Scientist: The target is thioredoxin from Fusibacter: MIELSKENFQEEVISKNGLVIVDFFGDGCEPCKALMPEFEAIASEFNGKAHFGKLNTTAERKLAISQRVLGIPTVVFYKDGQRIAECTKEAANRQVIVENILKHL

The starting nanobody, numbered sequentially, is: QVQLVESGGGLVQAGDSLRLSCAASGRTDGIYIMGWFRQAPGKERERVASIDVDGRGTDYADSVKGRFTISRDNAKRTLYLQMNTLKPEDTAVYYCAATTDNFETYWGQGTQVTVSS

The two are predicted to dock like this:
């Protein structure tokens, strides 16, 4: 799983072929902390089938705003550089994330 | 502190239109995006539409594209959702949301939309 920033977002998400899943989180966000272990487990389960990244909105505020993130945690699904799905806050859970991955592989 | 108050929900028949309104008050100057979410019984809350405060863009869920239109009156600090060609599947509680540039999201109380067949 890759840490995303303004320096690598274009290469790792927008210009990347296939499915890329990004966890947008922030410092001091308790629901984000609860999600991260599950997101890492999902990333391990789908290794080689999809790409996974995380983006700290506290550190990369302008980048997160540019991606129209509506609160945190938000998991955004990109296919061939295009935003195709998202789940936010309580909908950002293992079941919903896995369902979206399987739907768009 | 942002307060959001929705109105305009109700009971309608399939094919009808409704217009939802959301009045924003309080400290609104940090808001960068506003949107409408909905939650049907037994389902997760989902984004229906969103609009950048600068007016630079809108997003819609695929299930509502071409039927729903989000708009905003900056002078009155009011967000709208025009819902045309309503279907029973659109039945849900609709929530107004506003997100500030520190990623705090404020929610309204919700307004029920019920579409009968």
């Amino acid at each position: 799983m890759i840490e995303l920033s303004k320096e690598n977002f274009q290469e790792e998400v927008i210009s990347k072929n296939g499915l890329v899943i990004v966890d947008f989180f922030g410092d001091g966000c308790e629901p984000c902390k609860a999600l991260m272990p599950e997101f890492e487990a999902i990333a391990s389960e789908f290794n080689g089938k999809a790409h996974f990244g995380k983006l700290n909105t506290t550190a990369e505020r302008k980048l997160a705003i540019s991606q129209r993130v509506l609160g945190i945690p938000t998991v955004v699904f990109y296919k061939d550089g295009q935003r195709i799905a998202e789940c936010t806050k309580e909908a950002a859970n293992r079941q919903v994330i896995v369902e979206n991955i399987l739907k768009h592989l | 502190q942002v307060q959001l108050v929705e109105s305009g929900g109700g009971l309608v028949q399939a094919g009808d239109s409704l217009r939802l309104s959301c009045a924003a008050s309080g400290r609104t100057d940090g808001i960068y995006i506003m949107g409408w979410f909905r939650q049907a019984p037994g389902k997760e809350r989902e984004r229906v539409a969103s609009i950048d405060v600068d007016g630079r863009g809108t997003d819609y869920a695929d299930s509502v594209k071409g039927r729903f239109t989000i708009s905003r009156d900056n002078a009155k600090r009011t967000l709208y959702l025009q819902m045309n060609t309503l279907k029973p599947e659109d039945t849900a509680v609709y929530y107004c949301a506003a997100t500030t540039d520190n990623f705090e999201t404020y929610w309204g109380q919700g307004t029920q939309v019920t579409v009968s067949s």

Colleague: All structures and effects here come from a prediction model, so real binding may differ.

Scientist: Do you estimate that D101E improves, impairs or maintains binding?

Colleague: It likely impairs it. The binder's D101, in CDR3, makes a salt bridge and a backbone hydrogen bond with the target's R61. Glutamate keeps the charge, yet the mutant has no reliable pose, perhaps because the longer side chain fits poorly.

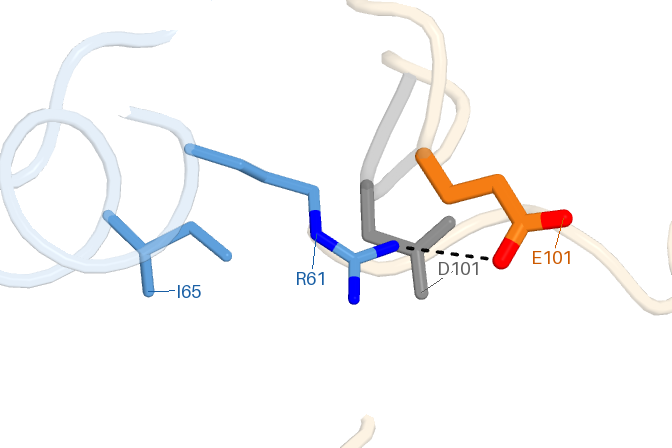
D101E near target R61 and I65, with the old side chain gray, the new one orange and target residues blue. Only one of the repeated predictions is pictured each time, with dashes for its possible hydrogen bonds; the description keeps to bonds found in a majority of the models.

Scientist: How does Y32I/T105L affect the predicted favourability of binding?

Colleague: It is about the same, so the start remains the incumbent. In CDR1, Y32 packs against target I65 and hydrogen-bonds to the backbone of target V69. Isoleucine loses that bond but also reaches target R61, while CDR3's position 105 stays peripheral. The pose shifts, trading a salt bridge for new backbone bonds.

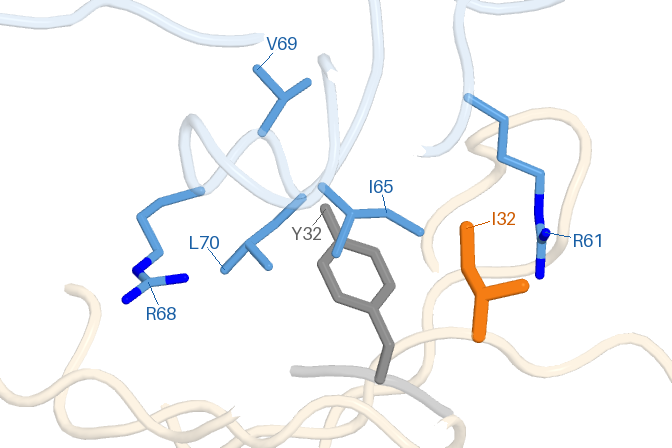
Y32I beside target R61, I65, R68, V69 and L70.

Scientist: Does Y32L/T99S raise predicted binding?

Colleague: No, it lowers it sharply, leaving no credible pose. Leucine cannot make tyrosine's side-chain hydrogen bond, and serine trims a methyl from CDR3's T99, which rests on target L70. Either change could be responsible.

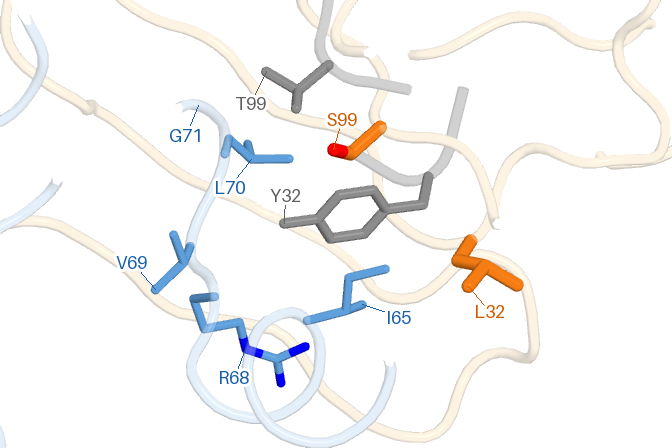
Y32L/T99S with target I65 and R68 through G71.

Scientist: Is T58I/F103G expected to bind more strongly or more weakly?

Colleague: Far more weakly, with no dependable pose. CDR2's T58 only grazes the target, but CDR3's F103 nestles among target T57, R61, A64, I65, V69 and I72. Emptying that largely hydrophobic pocket is the likelier cause, though the changes come together.

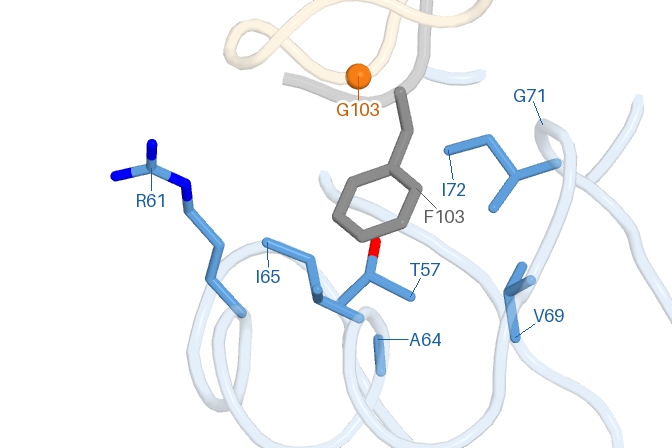
F103G overlaid on the earlier pose, among target T57, R61, A64, I65, V69, G71 and I72.

Scientist: Is Y32K tolerated without loss of predicted affinity?

Colleague: Yes, and it even improves greatly, making this the incumbent. Lysine gives up the bond to target V69 but still lies against target I65, presumably through its hydrocarbon stem. The binder's I33, F37 and D52 gain packing on target I65, T88 and R68, respectively, so the benefit may come from neighbours settling closer.

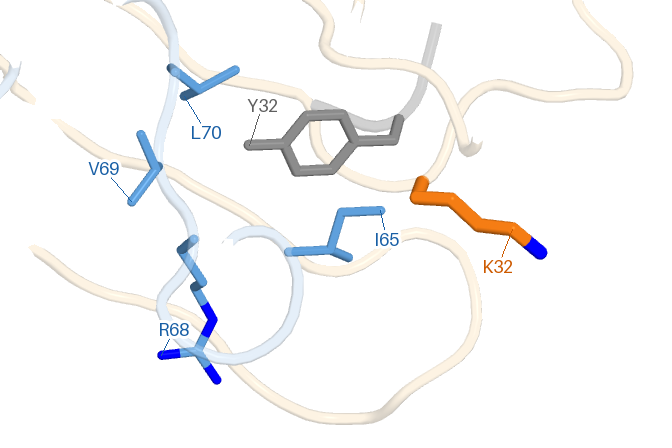
Y32K alongside target I65, R68, V69 and L70.

Scientist: Would G57S outcompete the incumbent for the target?

Colleague: Plausibly not; they look evenly matched, and the glycine stays. This CDR2 position goes from brushing target R68 to hydrogen-bonding with it, but the binder's D52 stops packing on that arginine, which may cancel the gain.

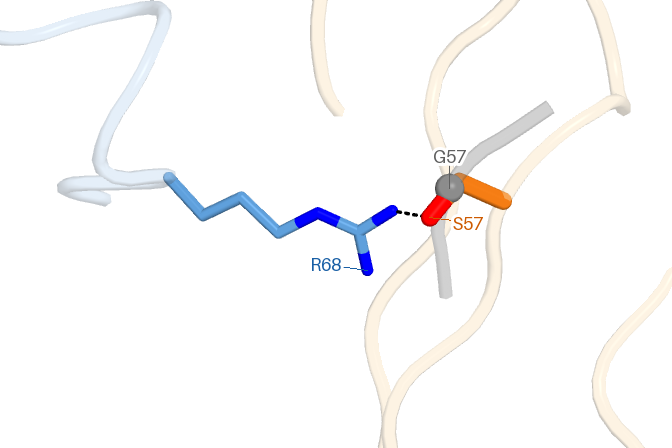
G57S next to target R68.

Scientist: What is your estimate for binding with I33L?

Colleague: It likely holds steady, so isoleucine is kept. CDR1's I33 touches target I65, R68 and L70, and leucine retains the last two while the binder's F103 picks up I65. A hydrogen bond from binder T99 to the backbone of target V69 also disappears, at no evident cost.

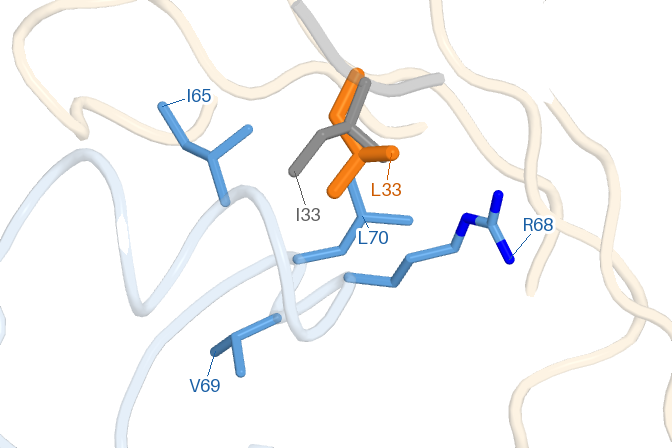
I33L with target I65, R68, V69 and L70.

Scientist: What does T99V do to the computed favourability of binding?

Colleague: It falls steeply, and no convincing pose remains. Valine has threonine's shape but lacks a hydroxyl to offer the backbone of target V69. A polar group may be needed there, although the previous mutant shows that this particular bond can be spared.

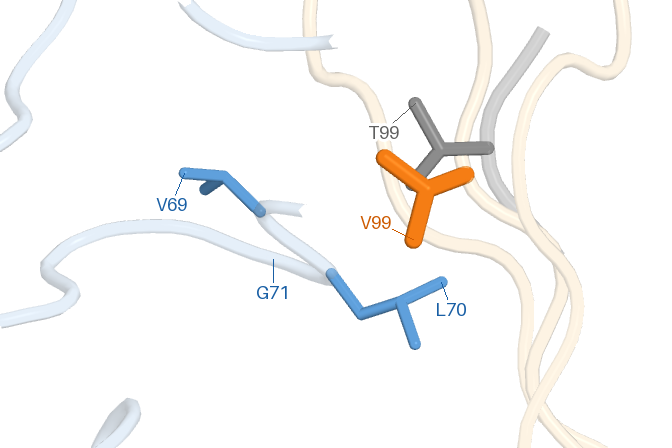
T99V placed on the earlier pose, near target V69, L70 and G71.

Scientist: Would you say T100D/D101E raises binding?

Colleague: No, the prediction drops a long way. In the incumbent, both CDR3 residues only skim the target's helix around I65. Aspartate 100 loses steady contact, glutamate 101 just reaches target R61, and the binder's T99 loses its hydrogen bond. The changes may disturb the loop's shape.

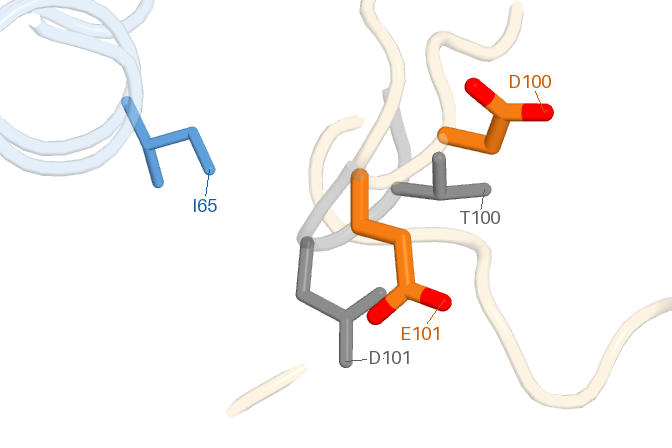
T100D/D101E near target I65.

Scientist: For A97Y/T100I, is predicted binding stronger or weaker?

Colleague: Much weaker, without a trustworthy pose. These CDR3 residues originally make only glancing contact with target L70 and I65, respectively. Tyrosine may be too large for alanine's space, but the isoleucine could also contribute.

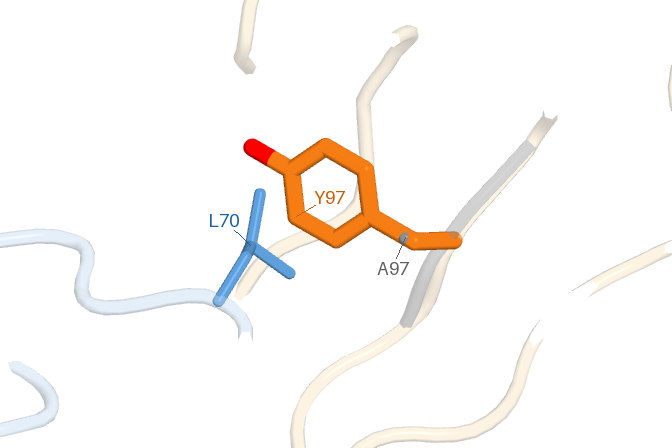
A97Y superimposed on the earlier pose, beside target L70.

Scientist: Can the binder take M34I/D52R without losing affinity?

Colleague: No, much of the predicted affinity is lost, along with any clear pose. CDR1's M34 hardly meets target L70, whereas CDR2's D52 forms a salt bridge with target R68. Arginine would put like charges together, a plausible though unisolated cause.

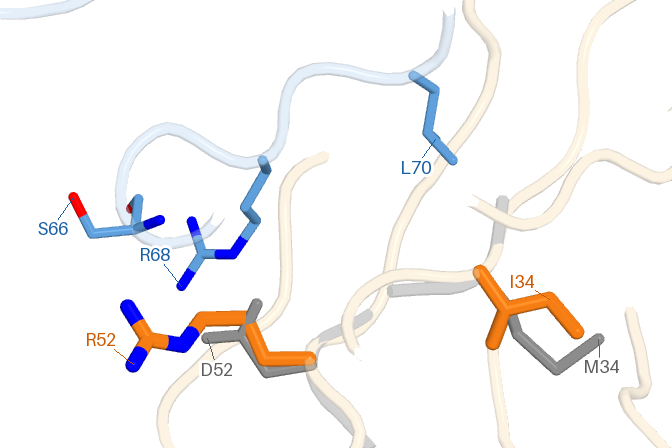
M34I/D52R set on the earlier pose, with target S66, R68 and L70.

Scientist: Would M34V/T99D beat the incumbent in competition?

Colleague: No, it would plausibly lose badly, and it finds no reliable pose. Aspartate replaces the hydroxyl facing the backbone of target V69 with a charge, which is probably costly beside hydrophobic target L70. The branched valine might also unsettle CDR1.

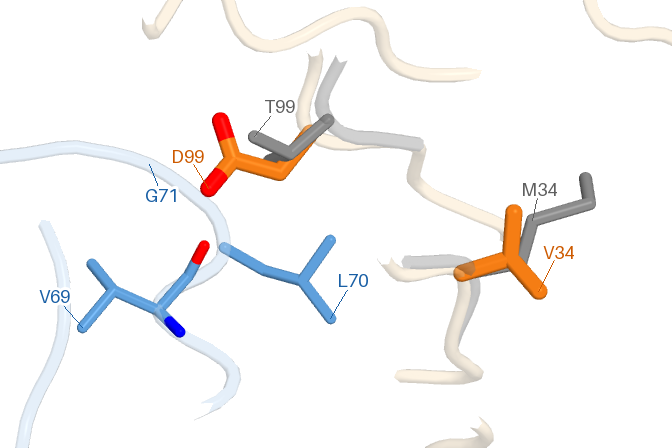
M34V/T99D overlaid on the earlier pose, near target V69, L70 and G71.

Scientist: Should I33F improve, impair or maintain binding?

Colleague: It likely impairs it severely, as no pose is well supported. Isoleucine fits among target I65, R68 and L70, and leucine is tolerated, so the rigid ring probably needs more room than this spot offers.

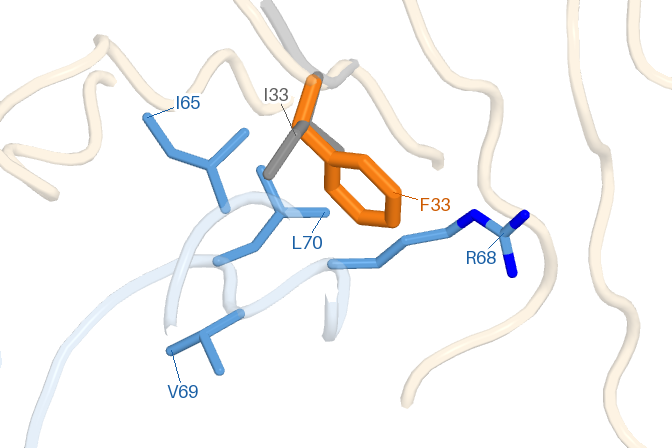
I33F placed on the earlier pose, among target I65, R68, V69 and L70.

Scientist: Which way does G35W/A98P move the modelled favourability?

Colleague: Far downward. Both small residues, in CDR1 and CDR3, originally sit at the edge of target L70. The mutant docks differently, with tryptophan against target I65 and proline making no steady contact. Added bulk or a constrained backbone may rule out the earlier arrangement.

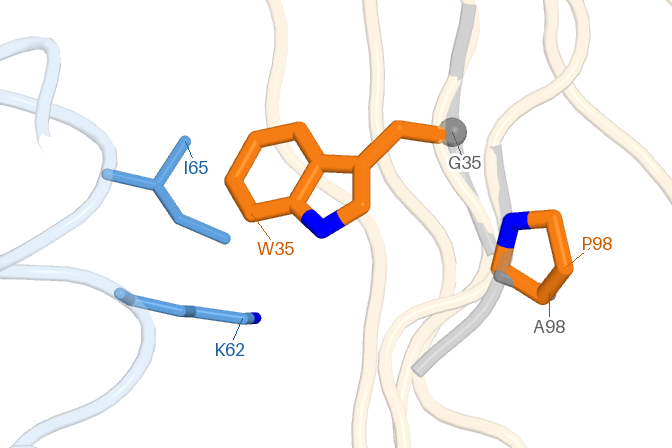
G35W/A98P with the old binder laid onto the new pose, near target K62 and I65.

Scientist: Is M34L/D52L predicted to raise binding?

Colleague: It is, and it becomes the incumbent. Leucine 52 exchanges the salt bridge to target R68 for packing on that residue and target I65, while leucine 34 has no steady contact. The pose shifts, and the binder's S50 now hydrogen-bonds to R68. Nonpolar contact with arginine's stem may suit this site, though neither change is tested alone.

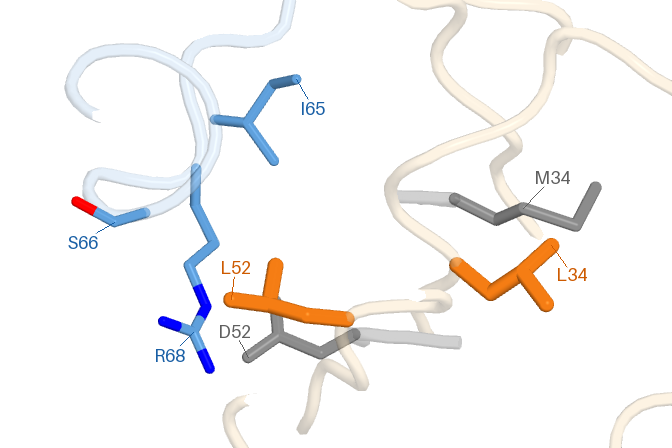
M34L/D52L with target I65, S66 and R68.

Scientist: Stronger or weaker in the model for L52Y/F103Y?

Colleague: Weaker by a wide margin, with no credible pose. Tyrosine 52 may crowd target I65 and R68, where leucine packs, and tyrosine 103 would bring a hydroxyl into phenylalanine's pocket by target A64 and V69. The two effects cannot be separated.

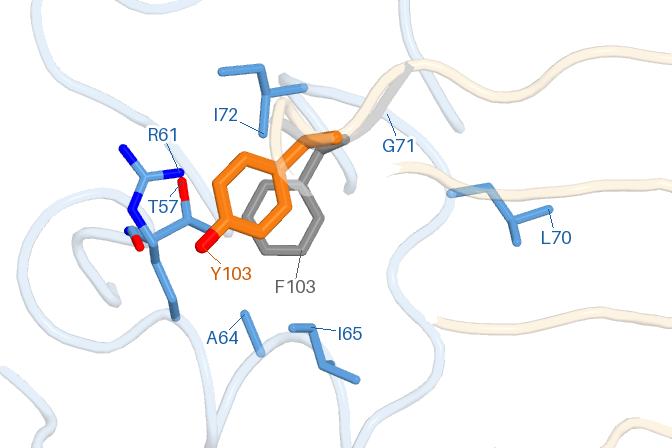
F103Y superimposed on the earlier pose, among target T57, R61, A64, I65, L70, G71 and I72.

Scientist: Is R56G/G57S tolerated, as far as computed affinity goes?

Colleague: Yes, it even improves, and this mutant takes over as incumbent. CDR2's R56 touches target K62 and S66 and bonds to the lysine's backbone, but brings two positive charges close. Glycine removes both contacts and repulsion, while serine 57 hydrogen-bonds to target R68. G57S alone is neutral in an earlier background, so the gain may depend on the pairing or the shifted pose.

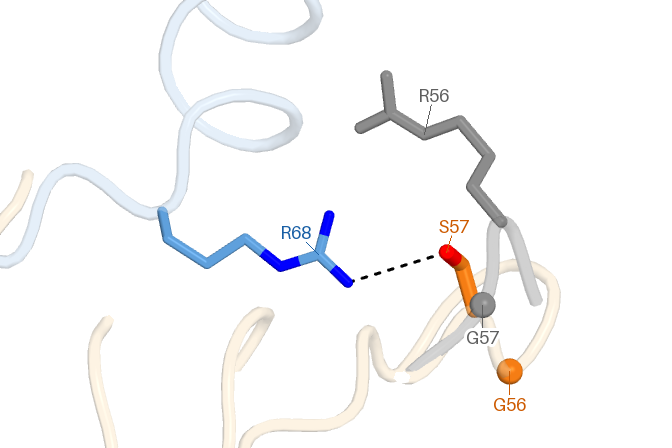
R56G/G57S with the old binder laid onto the new pose, beside target R68.

Scientist: Would S50L win out over the incumbent?

Colleague: Plausibly not; their predicted binding is similar, so serine stays. In CDR2, leucine replaces a hydrogen bond to target R68 with packing. The binder's I33 regains target L70, but its R47 and L52 lose contacts, apparently an even trade.

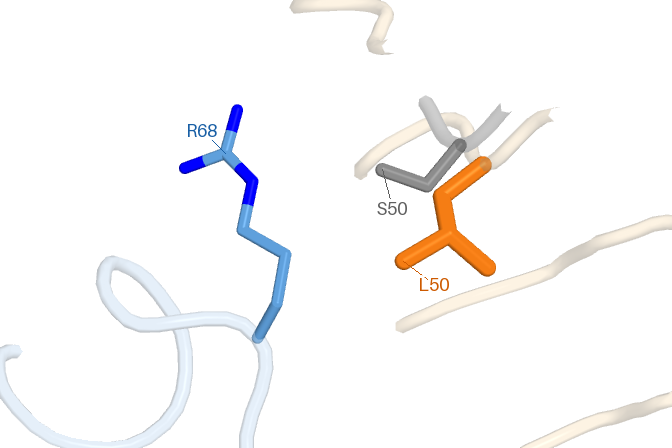
S50L next to target R68.

Scientist: Which design comes out best, and what does this target want?

Colleague: The best carries Y32K/M34L/D52L/R56G/G57S and is predicted to bind far better than the start: QVQLVESGGGLVQAGDSLRLSCAASGRTDGIKILGWFRQAPGKERERVASILVDGGSTDYADSVKGRFTISRDNAKRTLYLQMNTLKPEDTAVYYCAATTDNFETYWGQGTQVTVSS

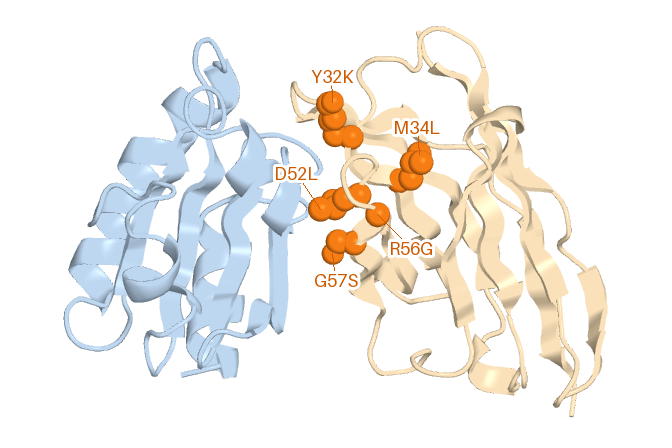
The final complex, with the target pale blue, the binder pale orange and side chains that differ from the start as orange spheres.

Colleague: The predictions favor covering the target's I65, R68 and L70. On the binder, that means lysine at 32 and medium aliphatic side chains at 33 and 52 around I65, with serines at 50 and 57 bonding to R68, although leucine also serves at 50. In CDR3, they favor threonine at 99 against target L70, aspartate at 101 by target R61, and phenylalanine at 103 in the hydrophobic pocket. Framework F37 and R47, never varied, add packing on target L70 and, for R47, a salt bridge to target E86.

They disfavor an aromatic ring at binder position 33, valine at 99 and glutamate at 101. Less certainly, since the evidence comes from paired changes, they argue against positive charge at 52 or 56, bulky residues at 35 or 97, and replacing F103.